The target was the Flagella cluster protein: METLGDGDGPIDVHDYRHGLKLLKETRETSHWANKRGYACPACGKPFEQLFISEKTDNTFTPSSVTPFCIRHEPDRILMFRH

The starting antibody Fv, with its heavy chain (HC) and light chain (LC) each numbered sequentially, was: VH: QVQLVQSGAEVKKPGSSVKVSCKASGYSFTDYEMHWVRQAPGQGLEWIGYIYAGKDYTEYNQKFKDKATITADESTNTAYMELSSLRSEDTAVYYCAREGYGDSYWGQGTLVTVSS VL: DIQMTQSPSTLSASVGDRVTITCSASSSVIGVHWYQQKPGKAPKLLIYTTDNLASGVPARFSGSGSGTEFTLTISSLQPDDFATYYCHQDFTPHSTFGQGTKVEVK

Folding the sequences together gives this model.
Amino acid sequence: METLGDGDGPIDVHDYRHGLKLLKETRETSHWANKRGYACPACGKPFEQLFISEKTDNTFTPSSVTPFCIRHEPDRILMFRH
Amino acid sequence: QVQLVQSGAEVKKPGSSVKVSCKASGYSFTDYEMHWVRQAPGQGLEWIGYIYAGKDYTEYNQKFKDKATITADESTNTAYMELSSLRSEDTAVYYCAREGYGDSYWGQGTLVTVSS
Amino acid sequence: DIQMTQSPSTLSASVGDRVTITCSASSSVIGVHWYQQKPGKAPKLLIYTTDNLASGVPARFSGSGSGTEFTLTISSLQPDDFATYYCHQDFTPHSTFGQGTKVEVK
């Protein structure tokens, strides 16, 4: 099972583009489906969707007890929904 | 602006091979999957496989893994699909298609006719 | 691989009819795409990710569904709509198409 990212530095989505499917995109955000079952870099479990945001403020409304993970990079956040 | 231009129609004998090209323009060739889809006369669409040129990664429909070889040339922004050991049932229109978000980017199709 | 099964295979309809085509997936998928194809032409995207209308596609086309069951609807069939329709999913490593539904003149 391959982990999204190689442990150091910001994750380059284009390195994993063949295993991700773009669901929605705005100027500062993107939503991706996990086609190949990559492992989350934070918890090691496969994630279902990835949200990437360059916005300062983000609001998440949990709809279930399923955990989500957040990776904070210098200029954006990555949120992994499981 | 996105364009996919395929090579021309081919007439081939059984047992031979053919290489179909798909030249891409209007986008970053290495950042997207290029898919191949075939359609035999009067039949539906069949997915063959794709190449992700940025990582030289290929994925194949199991049905075609011994029939098709998908490659790309980044210097010319061109994807290729080679079909080997051609048989009459390989007669079809072969399309290249770039994955899209809300858009459809297909080549014009290449007719490959296999006849004795 | 996820198998996509369309119903019906062929549908006879008249201009003005409401047309419904269904697509069943062998296991749950995030969504499906719908394509229209006319003879001698490449497929044309109508609906992406279940219910999003592609650019330039008339509003009489709509999509719905979730999980394993998806539907394409044409609210009032027009002469230009006689064609073959395919559902498609590419949310797994192996892309899959339905068998197609031919919509023809009654």

All structures and binding outcomes here were predicted by computer, and none was measured.

The first variant combined HC Y57→D with HC E99→W, and predicted binding was reduced. HC Y57 had lain against target H18 and R36, hydrogen-bonding to the latter, whereas aspartate offered only a salt bridge to R36. Tryptophan gave up the salt bridge from HC E99 to target R17 and merely grazed K21. Either loss may have mattered, and the starting design remained the reference.

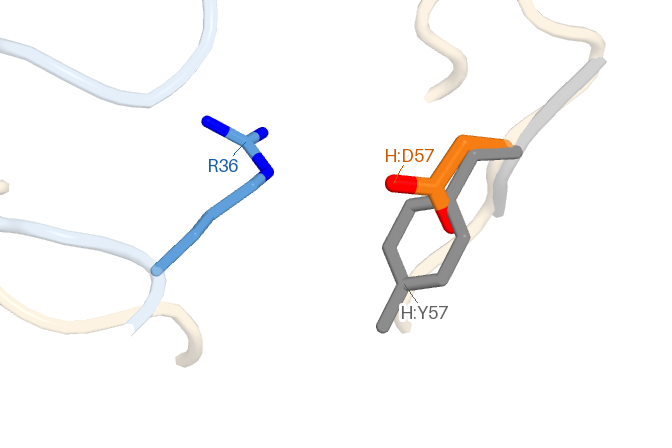
HC Y57→D near target R36, with the old binder laid onto the new pose, the old side chain gray, the new one orange and target residues blue. Here and below, any dashes link polar atoms that lie close in one sampled model; the text counts only contacts that most of the models share.

With LC V29→I and LC I30→L, predicted binding was essentially unchanged. LC position 29 made no lasting contact with either side chain, while leucine at 30 settled against target L23, which isoleucine had only brushed. These conservative replacements seemed to be tolerated, but were not kept.

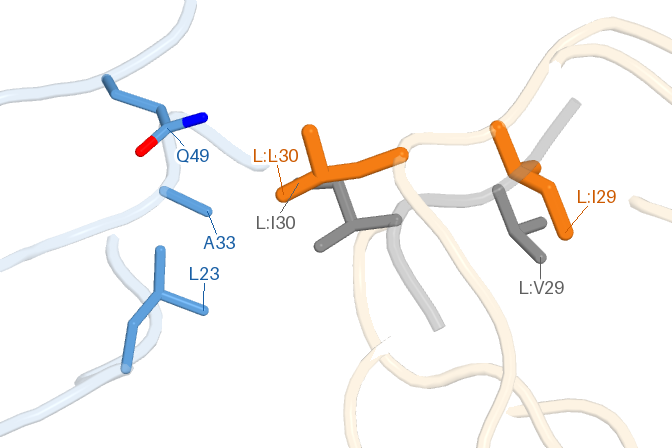
LC I30→L and V29→I with target L23, A33 and Q49.

A variant carrying HC K55→A, Y57→Q and E99→W ranked lower. Alanine abandoned the salt bridge to target D15, and tryptophan again removed the one to R17. Glutamine hydrogen-bonded to target H18 without reproducing the tyrosine's packing. The binder shifted and formed new polar contacts, which apparently did not compensate.

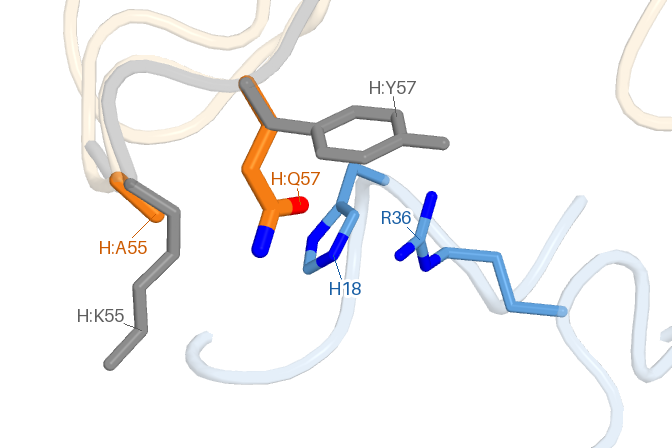
HC Y57→Q and K55→A with target H18 and R36, the old binder laid onto the new pose.

Replacing LC D90→S, F91→Y and P93→I in CDR-L3 left the antibody far less likely to bind, by the model, and no reliable pose emerged. In the reference, LC D90 paired with target K21, LC F91 rested on K21 and L23, and LC P93 met K35. Losing the charge partner of K21 was one plausible cause among the three changes.

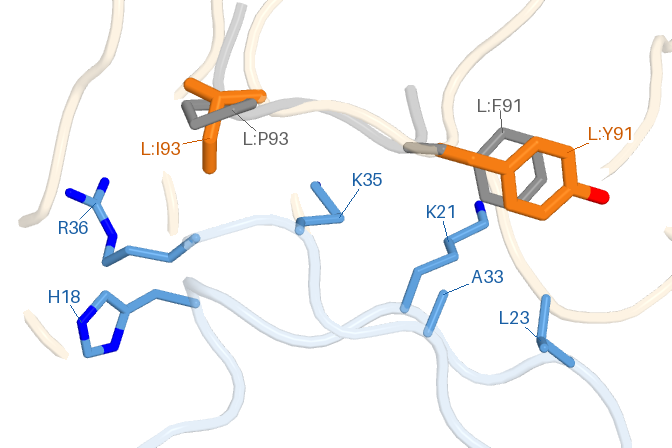
LC F91→Y and P93→I with target H18, K21, L23, A33, K35 and R36.

HC Y32→V together with HC Y101→K reduced predicted binding. HC Y101 had covered target L22, L23 and K24 along a strand. Lysine gained a salt bridge to E25 but packed only against L22, while valine lost a marginal contact with target R17. The new charge pair may have been poor compensation for broader packing.

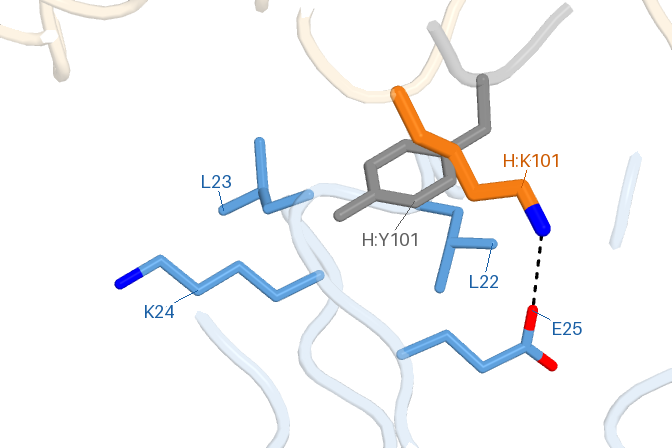
HC Y101→K beside target L22, L23, K24 and E25.

The pairing of HC G100→K and LC F91→L also ranked lower. The glycine's backbone hydrogen bond to target K21 disappeared, and the smaller leucine kept K21 but lost L23. Salt bridges to target D15 and R17 vanished too, suggesting that the disturbance spread beyond the replaced residues.

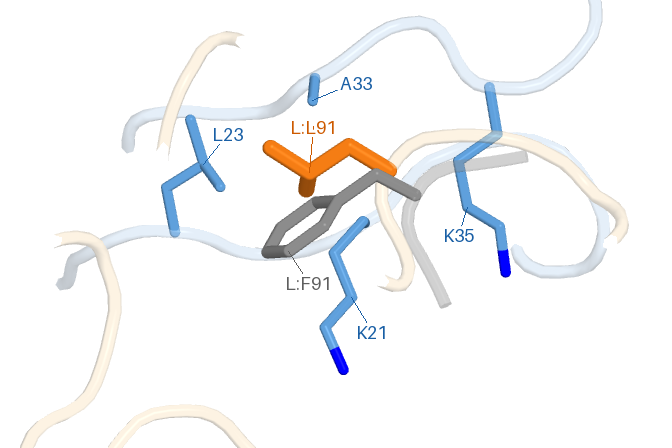
LC F91→L with target K21, L23, A33 and K35.

After HC D31→N and Y32→A in CDR-H1, predicted binding was reduced. Asparagine lay against target H14 as aspartate had, and alanine lost only a glancing contact with R17. The contacts did not explain the decline.

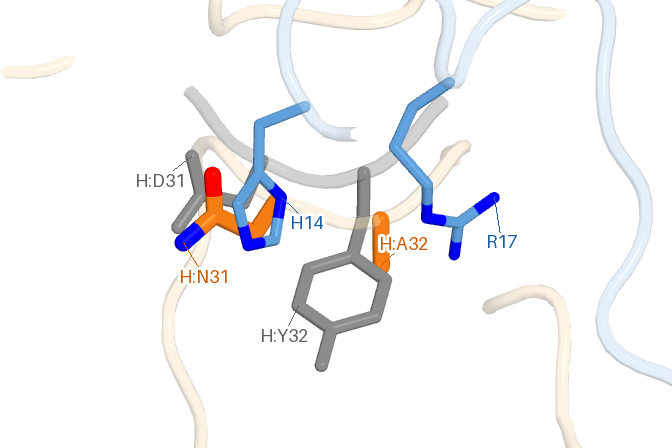
HC D31→N and Y32→A near target H14 and R17.

The variant with HC Y52→F, HC E59→F and LC F91→T ranked far lower and could not be placed with confidence. It lacked the HC Y52 hydroxyl that had bonded to the backbone of target H14, the carboxylate that had paired with R36, and the ring that had covered K21 and L23. Their separate costs could not be resolved.

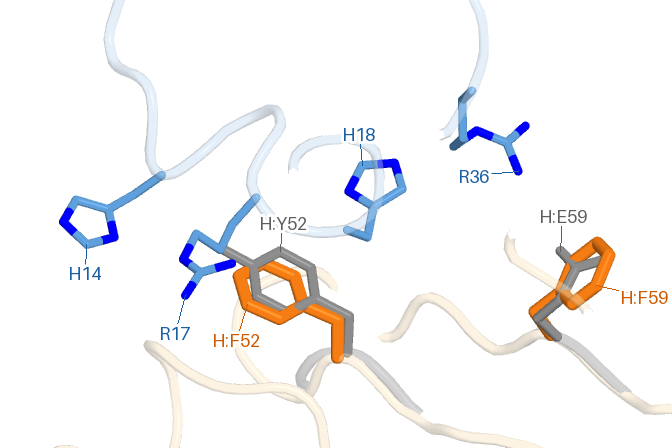
HC Y52→F and E59→F with target H14, R17, H18 and R36, the variant laid onto the earlier pose.

HC K55→Y with HC Y101→D sharply reduced predicted binding, leaving no dependable pose. Tyrosine could not supply the positive charge that had met target D15. Aspartate would have put a short, charged group beside L22 and L23, probably a poor match for those leucines.

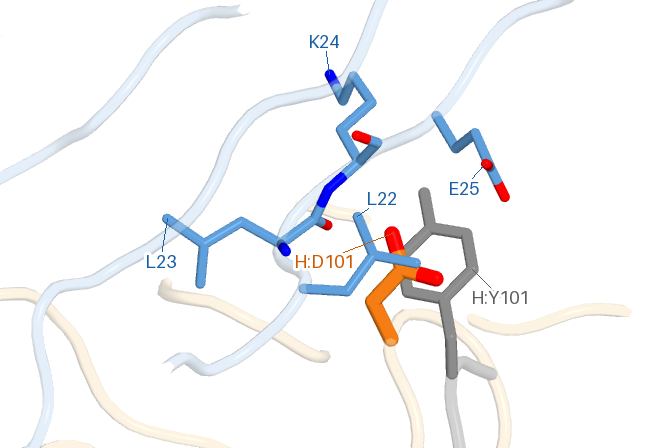
HC Y101→D with target L22, L23, K24 and E25.

HC Y50→W and HC Y101→P together improved predicted binding. Tryptophan traded a hydrogen bond to the backbone of target H18 for packing against that residue. Proline retained the contacts with target L22, L23 and K24, so an aromatic ring was not required there, and its rigidity may have steadied CDR-H3. Elsewhere, HC E33 switched from target K35 to R17, and HC K55 added a salt bridge to D12. Both replacements entered the new reference.

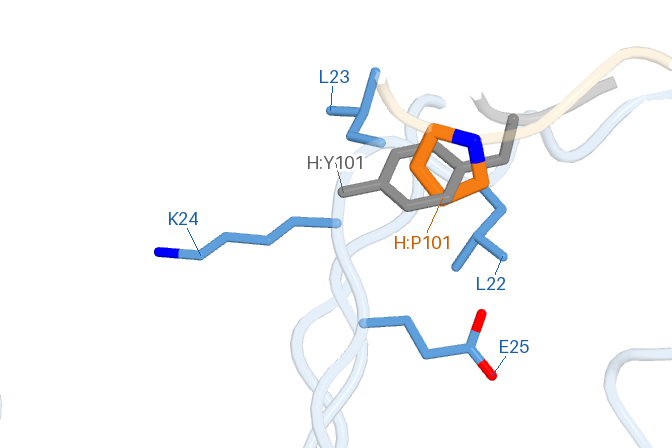
HC Y101→P beside target L22, L23, K24 and E25.

Against this reference, HC K55→G with HC E59→R ranked far lower, with no credible pose. Glycine deleted the lysine that bridged target D12 and D15. Arginine replaced the glutamate that engaged target H18 and R36, which would have set like charges face to face. Both changes plausibly undermined the charge match of CDR-H2.

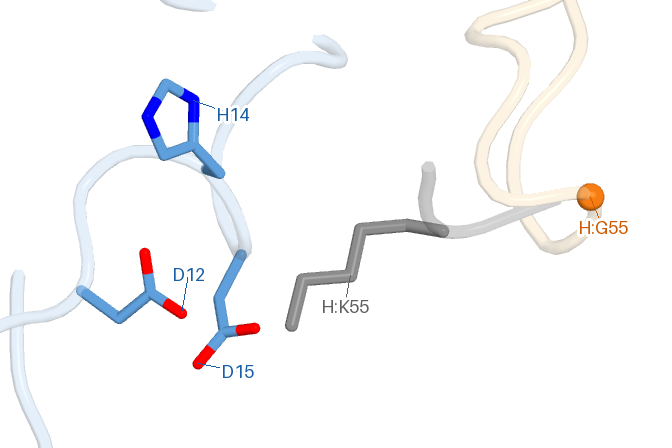
HC K55→G with target D12, H14 and D15, the variant laid onto the earlier pose.

HC Y57→L and HC G102→S made binding more likely, by the model. Leucine gave up the tyrosine's contacts with target D15 but stayed against H18, and HC W50 now also packed against R17. HC position 102 made no persistent contact before or after. A compact nonpolar side chain may have fitted better beside H18, although an indirect effect of serine was possible. This variant became the reference.

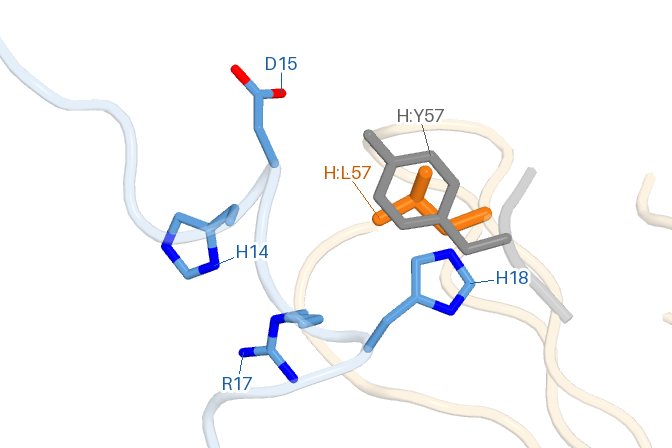
HC Y57→L with target H14, D15, R17 and H18.

Predicted binding fell steeply with HC Y52→G and LC P93→K. Glycine removed a ring that had lain against target H14 and R17 and hydrogen-bonded to H14. Lysine exchanged proline's packing on target K35 and R36 for a backbone hydrogen bond to K35, bringing positive charge to an already basic loop. The binder moved, and HC E33 and W50 lost their hold on R17.

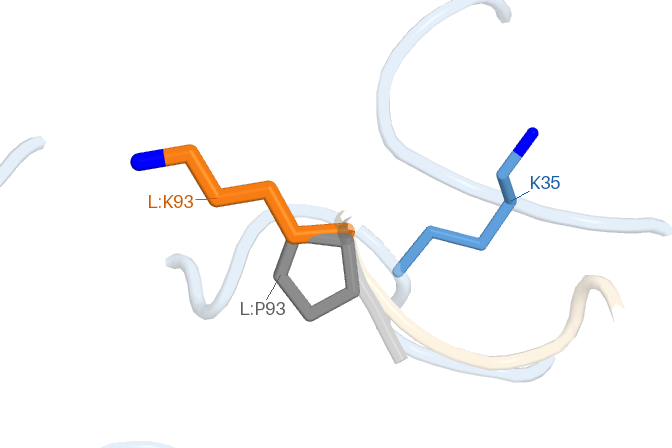
LC P93→K near target K35, with the old binder laid onto the new pose.

The next variant restored two tyrosines, through HC W50→Y and P101→Y, and added LC I30→L. It ranked far lower. HC Y101 made more extensive contact, reaching the backbone of target E25, and LC L30 packed against A33. However, HC Y50 bonded to target R36 instead of covering R17 and H18, the pose shifted, and HC E33 returned to K35. Since LC L30 had been tolerated earlier, the reversions were the likelier cause.

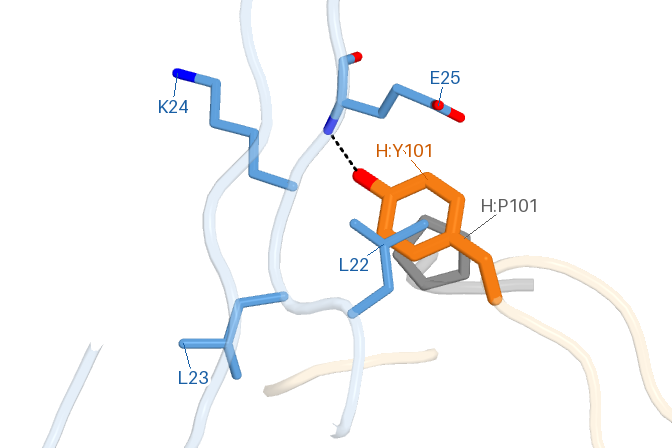
HC P101→Y beside target L22, L23, K24 and E25.

With HC E33→L and HC L57→Q, the antibody was far less likely to bind in the model. Leucine still touched target R17 but could not pair with its charge, and glutamine put a polar amide against H18. New contacts from HC E99 to R17 and from HC Y32 to E25 did not rescue the variant, hinting that the HC E33 salt bridge, the nonpolar HC L57, or both were important.

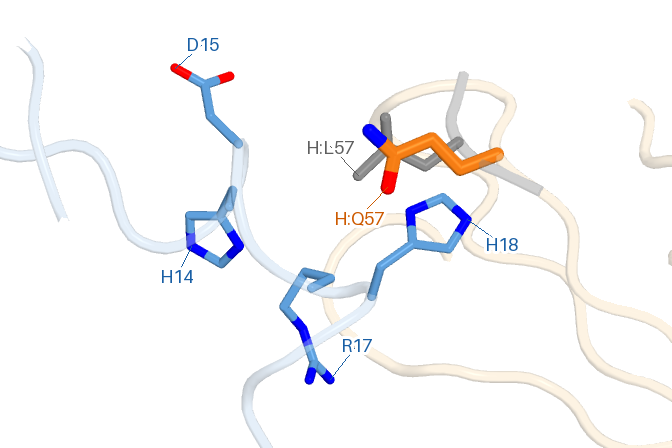
HC L57→Q with target H14, D15, R17 and H18.

Combining HC T58→V, HC G100→S and LC I30→L improved predicted binding. The replaced residues did little directly: valine lost a backbone hydrogen bond to target H18, serine had no stable contact, and leucine only skimmed A33. However, HC Y32 engaged target E25 and HC E99 paired with R17, this time with HC E33 and L57 intact. The benefit was probably indirect, and all three replacements passed into the reference.

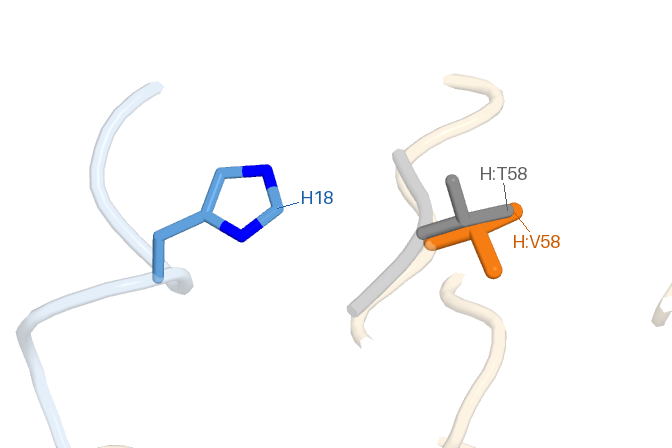
HC T58→V near target H18.

HC V58→L, HC P101→R and LC F91→Y together ranked far lower and gave no trustworthy pose. HC V58 had only brushed target H18, but HC P101 and LC F91 had jointly covered the strand from K21 to K24. A flexible cation and an added hydroxyl may have suited that surface poorly, though neither was tested alone.

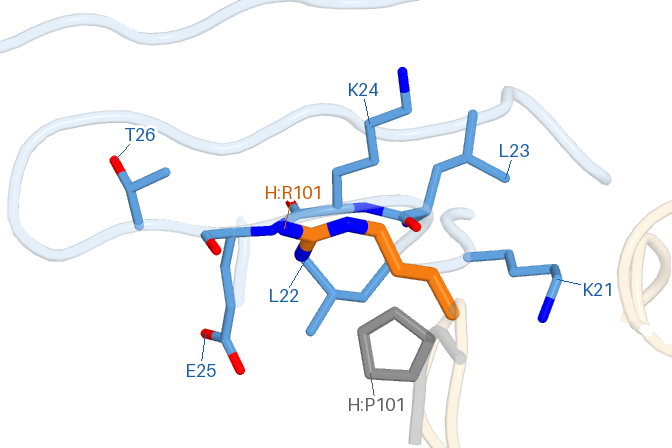
HC P101→R with target residues K21 to T26, the variant laid onto the earlier pose.

The best design carried HC Y50→W, Y57→L, T58→V, G100→S, Y101→P and G102→S, with LC I30→L. It ranked far above the start and had a confidently predicted interface: VH: QVQLVQSGAEVKKPGSSVKVSCKASGYSFTDYEMHWVRQAPGQGLEWIGWIYAGKDLVEYNQKFKDKATITADESTNTAYMELSSLRSEDTAVYYCARESPSDSYWGQGTLVTVSS VL: DIQMTQSPSTLSASVGDRVTITCSASSSVLGVHWYQQKPGKAPKLLIYTTDNLASGVPARFSGSGSGTEFTLTISSLQPDDFATYYCHQDFTPHSTFGQGTKVEVK

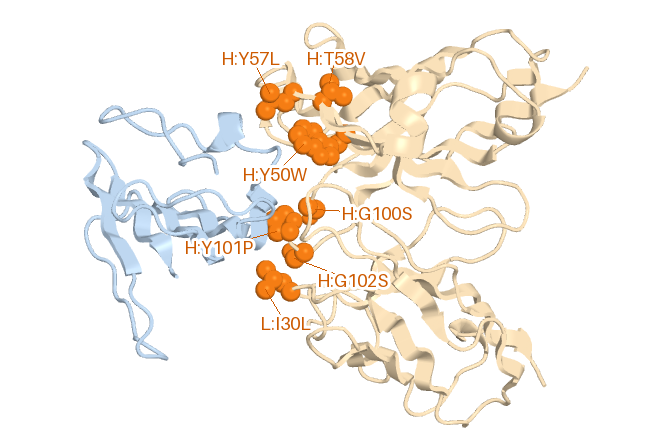
The whole final complex, with the target pale blue, the binder pale orange and side chains that differ from the start as orange spheres.

Overall, the predictions favored complementary charges around well-packed surfaces, although combined replacements left individual contributions uncertain. Target R17 was best met by acids at HC 33 and 99, D12 and D15 by lysine at HC 55, R36 by glutamate at HC 59, and K21 by aspartate at LC 90. The patch formed by target H14, R17 and H18 suited aromatic HC W50 and Y52, with nonpolar HC L57 beside them. Along the target strand, the model preferred uncharged rings: LC F91 on K21 and L23, HC P101 on L22 to K24, and HC Y32 on E25. LC P93 completed the interface at target K35.

The changes to avoid, by these predictions, were removing or reversing the paired charges, stripping away the rings, placing a short acid or an amide at HC 57, and putting any charge at HC 101. New contacts alone did not ensure a higher rank, and the favored designs gained theirs while keeping the charge pairs with target D15, R17, K21 and R36.